# Shaping a minibinder for Rap1 GTPase-GDP dissociation stimulator 1

How does a small protein cover a greasy surface while also accommodating the charges and polar groups scattered across it? That is the problem posed by this largely helical site on the sperm whale (Physeter macrocephalus) protein Rap1 GTPase-GDP dissociation stimulator 1-like isoform X1.

The target sequence, which may be only part of the protein: MLSAGVTEAVLKFLKSEMPPVQFKLLGTLRMLIDAQAEAAEQLGTNVKLVERLVEWCEAKDHAGVMGESNRLLSALIRHSKSKVSPGGNRSFIYEID

The starting minibinder, 88 residues long: MERRIEIAVKKYKELSKKGDPDEAFEEVMREIDKYSDPKEKIMLKRLFFRYILESYDFRDEDEAELAIMALEMAVEFLLRELEKEARQ

Co-folded model of the target and the binder:
Amino acid sequence: MLSAGVTEAVLKFLKSEMPPVQFKLLGTLRMLIDAQAEAAEQLGTNVKLVERLVEWCEAKDHAGVMGESNRLLSALIRHSKSKVSPGGNRSFIYEID
Amino acid sequence: MERRIEIAVKKYKELSKKGDPDEAFEEVMREIDKYSDPKEKIMLKRLFFRYILESYDFRDEDEAELAIMALEMAVEFLLRELEKEARQ
């Protein structure tokens, strides 16, 4: 289970403008969502995280960060699709892919 | 108990600056594992992670890099503990 302390730490790192920090955060988050579907659901519904990932996807100065952000968003969207209930609205993440 | 965590945080930060954060992390984990009470060990490890992440100044470039390495190791540890519990 994803703890509240890890989520708060992640939000602090989202503010970083330093590519080495951004890159390592992305790798850490990918490791977490690959290991736990519940973590993927929680992170995929976090608006601040998703918005920041979209910003990094557009960060043309840093191909590594841009590529990892895109891969992470794709992973979150795949987990979100597995959680969509019949007859429900599609998630925010599905609209931005 | 908190004093021991503060000492462990200082030791980890010093060793991480000098060399290998992975070795510094493992050394702290070994010290905590010397306690016999499983509930106390888990509590000490969780408190260590909280203190370490709160101790870095994210405006400082070097400290931010050390902090994100600490987050990565904390996540790896958490995932290993969950895997051990799932096997039981």

All structures and outcomes here come from computational prediction rather than measurement, and real binding may differ. Each mutant is made from the template, the best design up to that point, and compared with it.

## 1. I68L+M69D

What happens when two neighbors on binder helix 4 change together? Ile68 rests against the target's Phe13, Lys24 and Leu25, and Met69 against the same lysine.

The mutant ranks far worse, and no reliable complex emerges. Altered branching at position 68 or a short, charged side chain at 69 could each disturb the fit.

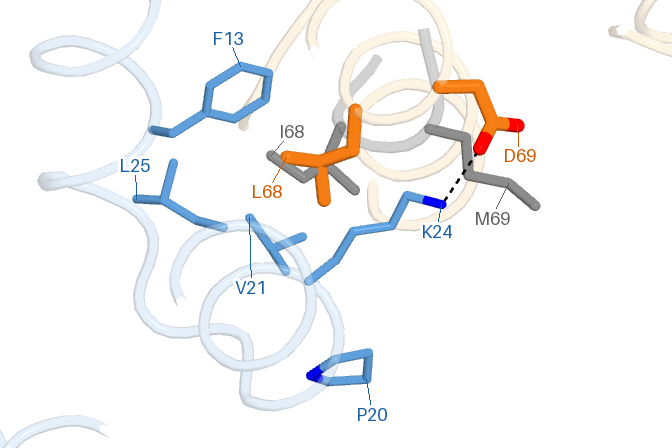
I68L+M69D near target Phe13, Lys24 and Leu25, with old side chains gray, new ones orange and target residues blue. Each close-up shows one of several predicted models, with close polar atoms joined by dashes; the discussion ignores those that don't recur across predictions.

## 2. A67L+E72Y

How do larger side chains fare at Ala67, which touches target Phe13, and Glu72, which forms a salt bridge with target Lys24?

This pair is predicted to diminish binding, and it leaves the binder's placement uncertain. Leucine may crowd the target's ring, and tyrosine lacks the charge for a salt bridge, but their effects cannot be separated.

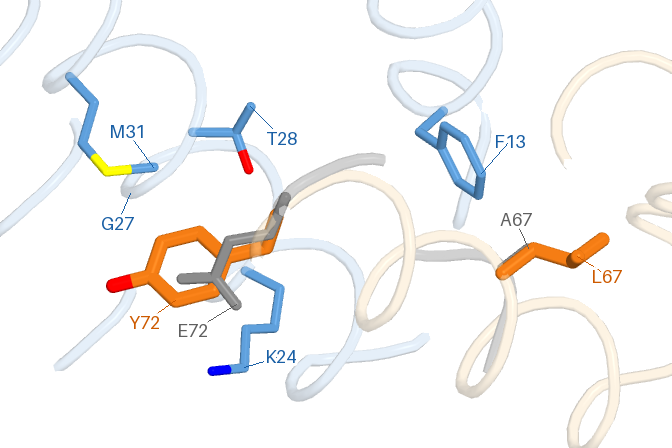
A67L+E72Y with target Phe13, Lys24, Thr28 and Met31.

## 3. F49I

What if Phe49, on binder helix 3 and without consistent target contact, becomes isoleucine?

The design ranks far better and becomes the template. Ile49 only grazes target Val6, but the binder shifts: its Arg46 now meets target Ser3 and Val6, and its Arg50 meets target Gly5. Meanwhile, binder Ile68 leaves target Phe13 and Leu25, and binder Val75 leaves target Met31. Removing the bulky ring probably lets helix 3 settle against the target.

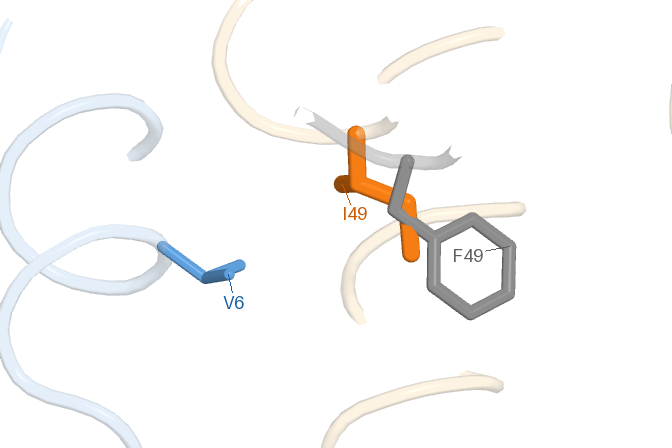
F49I beside target Val6.

## 4. E81Y

Binder Glu81 only brushes target Ser3. What does tyrosine do at this helix 4 position?

Predicted binding is much weaker, with no dependable docking arrangement. So light an original contact does not explain the loss, though the ring's bulk or the missing charge may contribute.

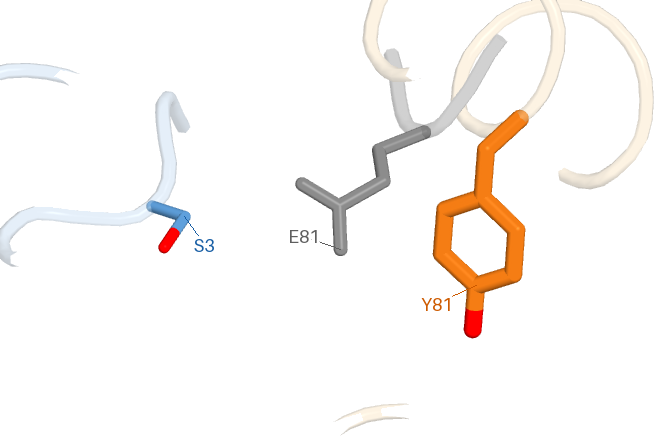
E81Y overlaid on the template's pose, near target Ser3.

## 5. R46K

On helix 3, Arg46 lies against the target's Ser3 and Val6. How does lysine, with the same charge, compare?

It ranks far worse. Lys46 retains only the valine contact, while binder Arg50, Leu78 and Leu82 lose their packing against target Val6, Leu2 and Met1, respectively. Arginine's reach and broad, flat tip seem to supply something that charge alone does not.

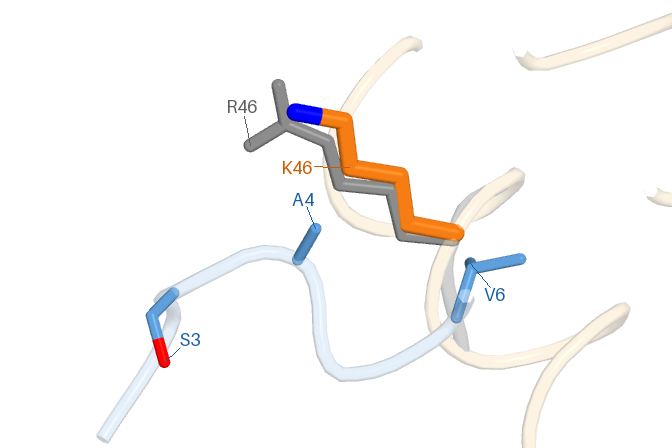
R46K with target Ser3, Ala4 and Val6.

## 6. A74V+L79Y

What comes of adding bulk along helix 4? Ala74 skims target Val6 and Val10, and Leu79 nestles against target Met31 and Leu32.

The mutant is predicted to bind far more weakly and cannot be placed with confidence. Either larger side chain might overfill the interface, and valine also favors helices less than alanine does.

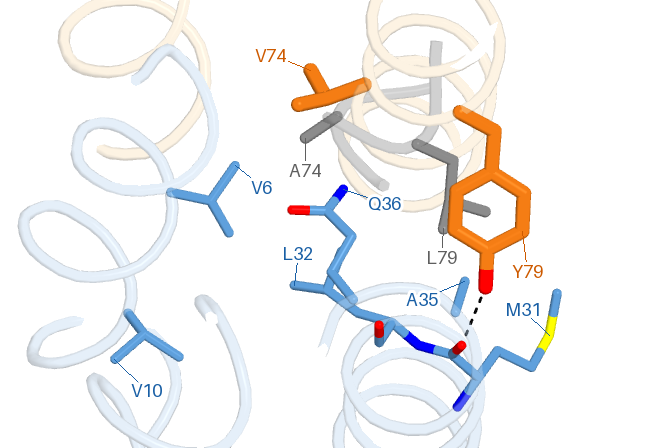
A74V+L79Y among target Val6, Val10, Met31 and Leu32.

## 7. A67V+L78P

Binder Ala67 contacts target Phe13, while binder Leu78 covers target Leu2, Val6 and Leu32. What follows when they become valine and proline?

The ranking is far worse, and the bound arrangement is unresolved. Proline lacks the backbone hydrogen that a helix uses for bonding, so it may distort helix 4 as well as remove leucine's packing. Valine could share the blame.

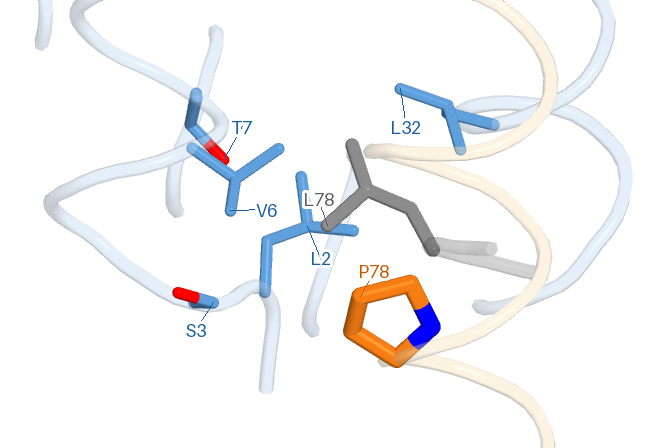
L78P overlaid on the template's pose, near target Leu2, Val6 and Leu32.

## 8. L71W+E81L

How does helix 4 respond to tryptophan and leucine? Its Leu71 sits among target Val10, Phe13, Lys24 and Leu25, whereas its Glu81 just reaches target Ser3.

Together the mutations are predicted to diminish binding greatly, and no clear pose results. Tryptophan may be too large for such an enclosed position. However, E81Y also fares badly, so losing the glutamate could matter too.

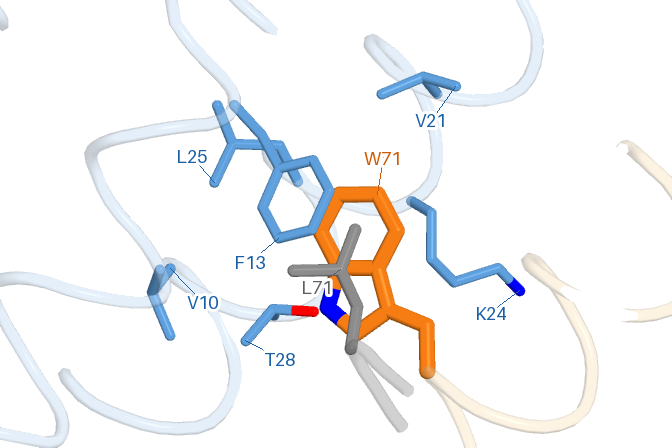
L71W amid target Val10, Phe13, Lys24 and Leu25.

## 9. E54T

What is the effect of threonine in place of Glu54, the helix 3 residue that pairs with the charge of target Lys12?

This mutant ranks far worse. Thr54 hardly reaches the lysine, and the binder shifts. Its Arg46 and Arg50 come off target Val6, while its Ile68 returns to target Phe13 and Leu25, as in the starting design. The salt bridge plausibly helps hold helix 3 in place.

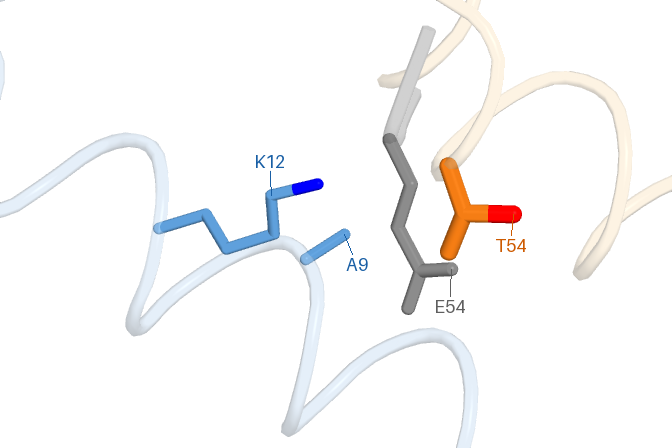
E54T with target Ala9 and Lys12.

## 10. A8Y+L82Q

Ala8 on binder helix 1 has no regular target partner, while Leu82 on helix 4 touches target Met1, Leu2 and Gln36. What do these distant mutations do together?

They rank worse. Tyr8 remains out of steady contact, and Gln82 hydrogen-bonds to target Gln36 but gives up the two nonpolar partners. The pose shifts, separating binder Arg46 and Arg50 from target Val6. The hydrogen bond may not repay the lost packing, although an indirect effect of Tyr8 is possible.

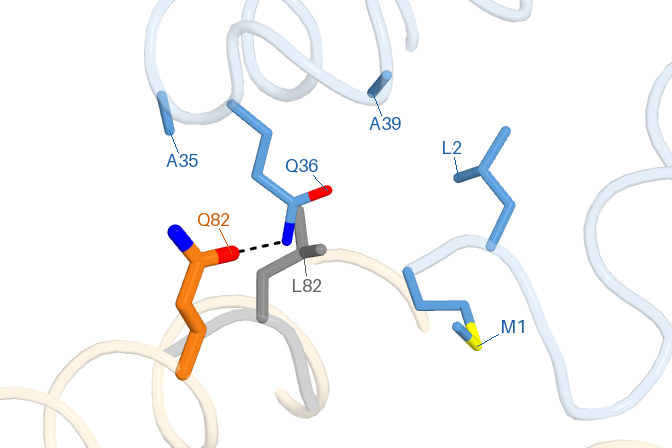
L82Q near target Met1, Leu2 and Gln36.

## 11. A64F

What if Ala64, early in helix 4 and against target Met18, gains an aromatic ring?

The design is predicted to bind much more weakly, and its position on the target is unclear. Methionine often pairs well with aromatic rings, but this spot may have room only for a small side chain.

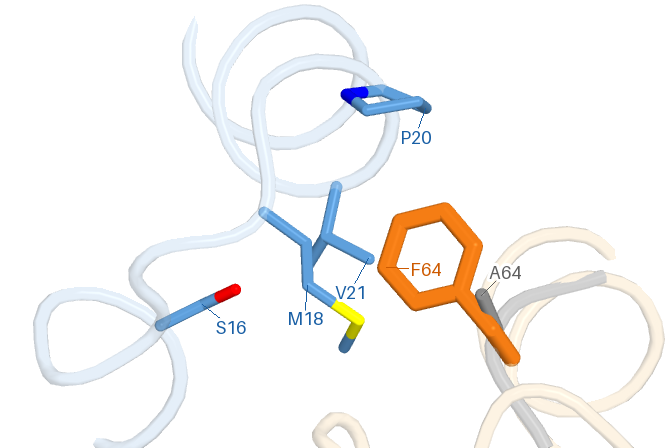
A64F overlaid on the template's pose, near target Met18, Pro20 and Val21.

## 12. R59N+D60S

Arg59 and Asp60, in the binder loop before helix 4, both lightly touch target Met18. How do neutral polar replacements fare?

The pair is predicted to boost binding and joins F49I in the template. Asn59 hydrogen-bonds to the backbone of target Glu17, Ser60 still skims target Met18, and the backbone of binder Phe58 gains a hydrogen bond to target Ser16. These bonds likely fasten the two loops together, though neither mutation can be credited alone.

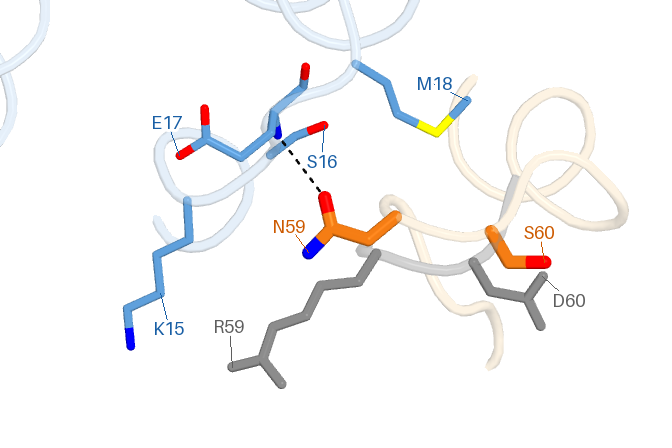
R59N+D60S beside target Ser16, Glu17 and Met18.

## 13. D62R+V75I

What results from reversing a loop charge and slightly enlarging a helix 4 residue? Asp62 makes no lasting target contact, and Val75 presses on target Thr28 and Leu32.

The combination ranks far worse and yields no trustworthy pose. Isoleucine's extra carbon may crowd a close fit, or arginine may unsettle the loop.

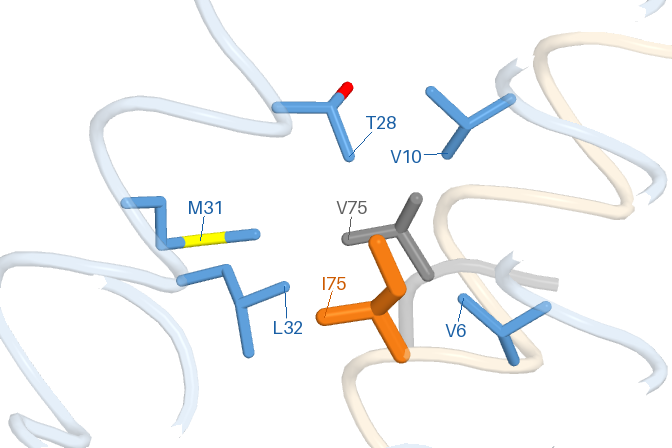
V75I with target Thr28, Met31 and Leu32.

## 14. E65L

Glu65 on helix 4 has no stable contact with the target. What does a hydrophobic residue do here?

Binding is predicted to be far weaker. Leu65 finds target Met18 and Pro20, but the binder moves, and its Arg46 and Ile49 lose target Val6. The new patch appears to come at the expense of helix 3.

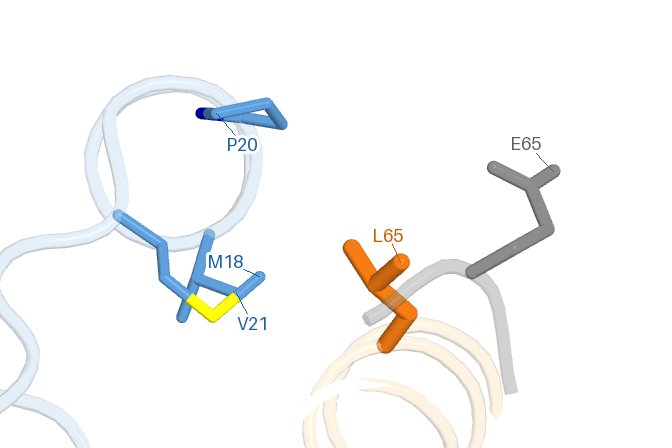
E65L near target Met18, Pro20 and Val21.

## 15. I68L

How does I68L behave on its own, now that Ile68 lies against target Pro20, Val21 and Lys24?

It ranks far worse, with no well-defined complex. Leucine matches isoleucine in size and greasiness, which points to the position of the branch as the important feature. This mutation may also have contributed to the first mutant's result, though that template differs.

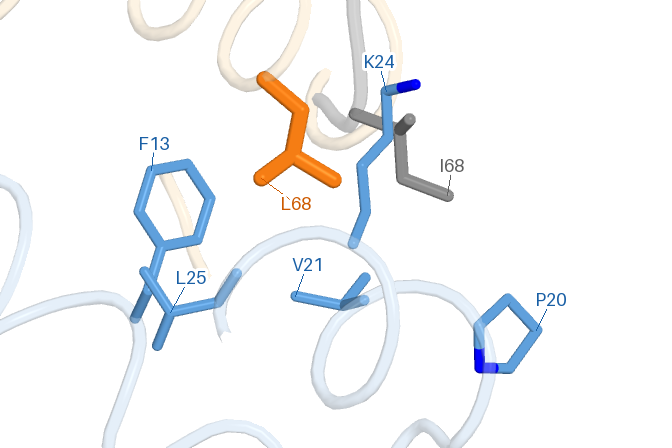
I68L among target Pro20, Val21 and Lys24.

## 16. M69S

In this template, Met69 on helix 4 no longer holds a steady target contact. What happens when it shrinks to serine?

The change is predicted to diminish binding sharply. Ser69 grazes target Lys24, and the shifted binder lifts its Arg46 and Ile49 off target Val6. Direct contacts do not explain this; methionine may simply support the helix better.

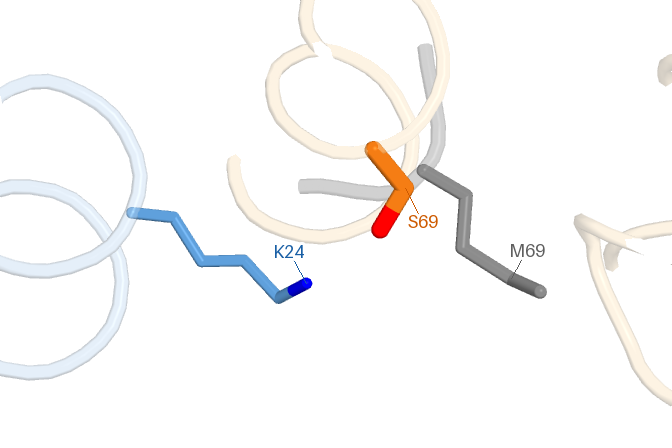
M69S beside target Lys24.

## 17. F58L

The binder's loop residue Phe58 spans target Lys12, Phe13, Lys15, Ser16 and Val21, and its backbone hydrogen-bonds to that serine. How does leucine compare?

The mutant ranks far worse. Leu58 keeps only target Lys12 and Phe13, the hydrogen bond disappears, and binder Arg46 and Ile49 slip away from target Val6. The broad ring probably braces the whole arrangement.

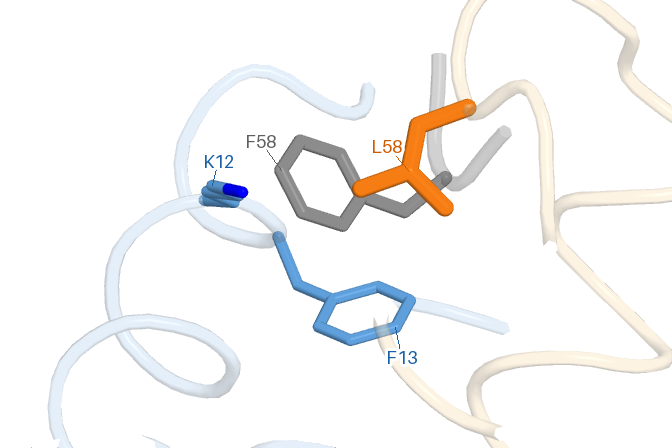
F58L near target Lys12 and Phe13, with the template overlaid on the mutant's pose.

## 18. E54D+F58L

What if the same swap of Phe58, with its contacts around target Phe13, accompanies a shortening of Glu54, the salt-bridge partner of target Lys12?

This design is predicted to bind far more weakly than the template. Asp54 keeps the salt bridge, but Leu58 again covers less, and the same helix 3 contacts vanish. F58L alone suffices for a large loss, so aspartate's own effect remains open.

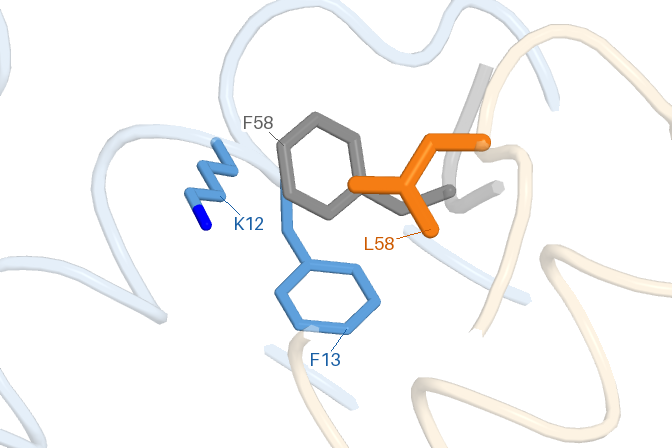
F58L in the double mutant, near target Lys12 and Phe13, with the template overlaid on the new pose.

## Which design ranks best overall?

F49I+R59N+D60S does. It ranks far better than the starting design, and its interface is predicted with confidence.

Its sequence: MERRIEIAVKKYKELSKKGDPDEAFEEVMREIDKYSDPKEKIMLKRLFIRYILESYDFNSEDEAELAIMALEMAVEFLLRELEKEARQ

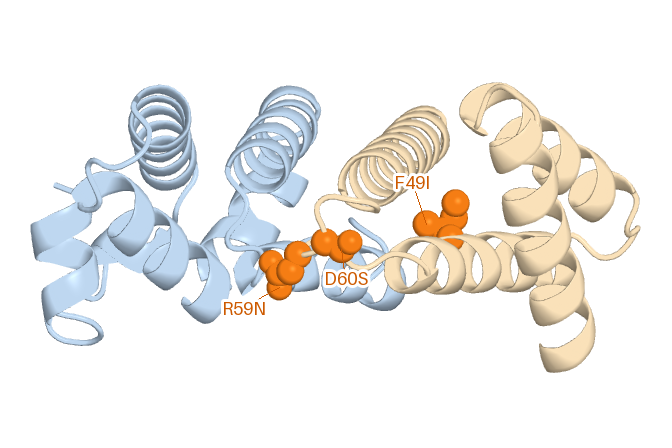
The final complex, with the target pale blue, the binder pale orange and the side chains changed by F49I+R59N+D60S as orange spheres.

## What does this target want from a binder?

The predictions favor a closely fitted nonpolar face on binder helix 4. Small Ala64 and Ala67 face target Met18 and Phe13, Ile68 supplies a particular branched shape, and Leu71, Val75, Leu78, Leu79 and Leu82 continue the strip. Acidic side chains at binder positions 54 and 72 pair with target Lys12 and Lys24.

They also favor helix 3 lying against target Val6, with isoleucine rather than phenylalanine at 49 and arginine rather than lysine at 46. In the binder loop, the preferred combination is aromatic Phe58 followed by neutral, polar Asn59 and Ser60.

The predictions argue against extra bulk or proline on the contact face of helix 4, and against new contacts that cost helix 3 its place. Even binder residues with little or no target contact, such as Glu65, Met69 and Glu81, should not be assumed free to change.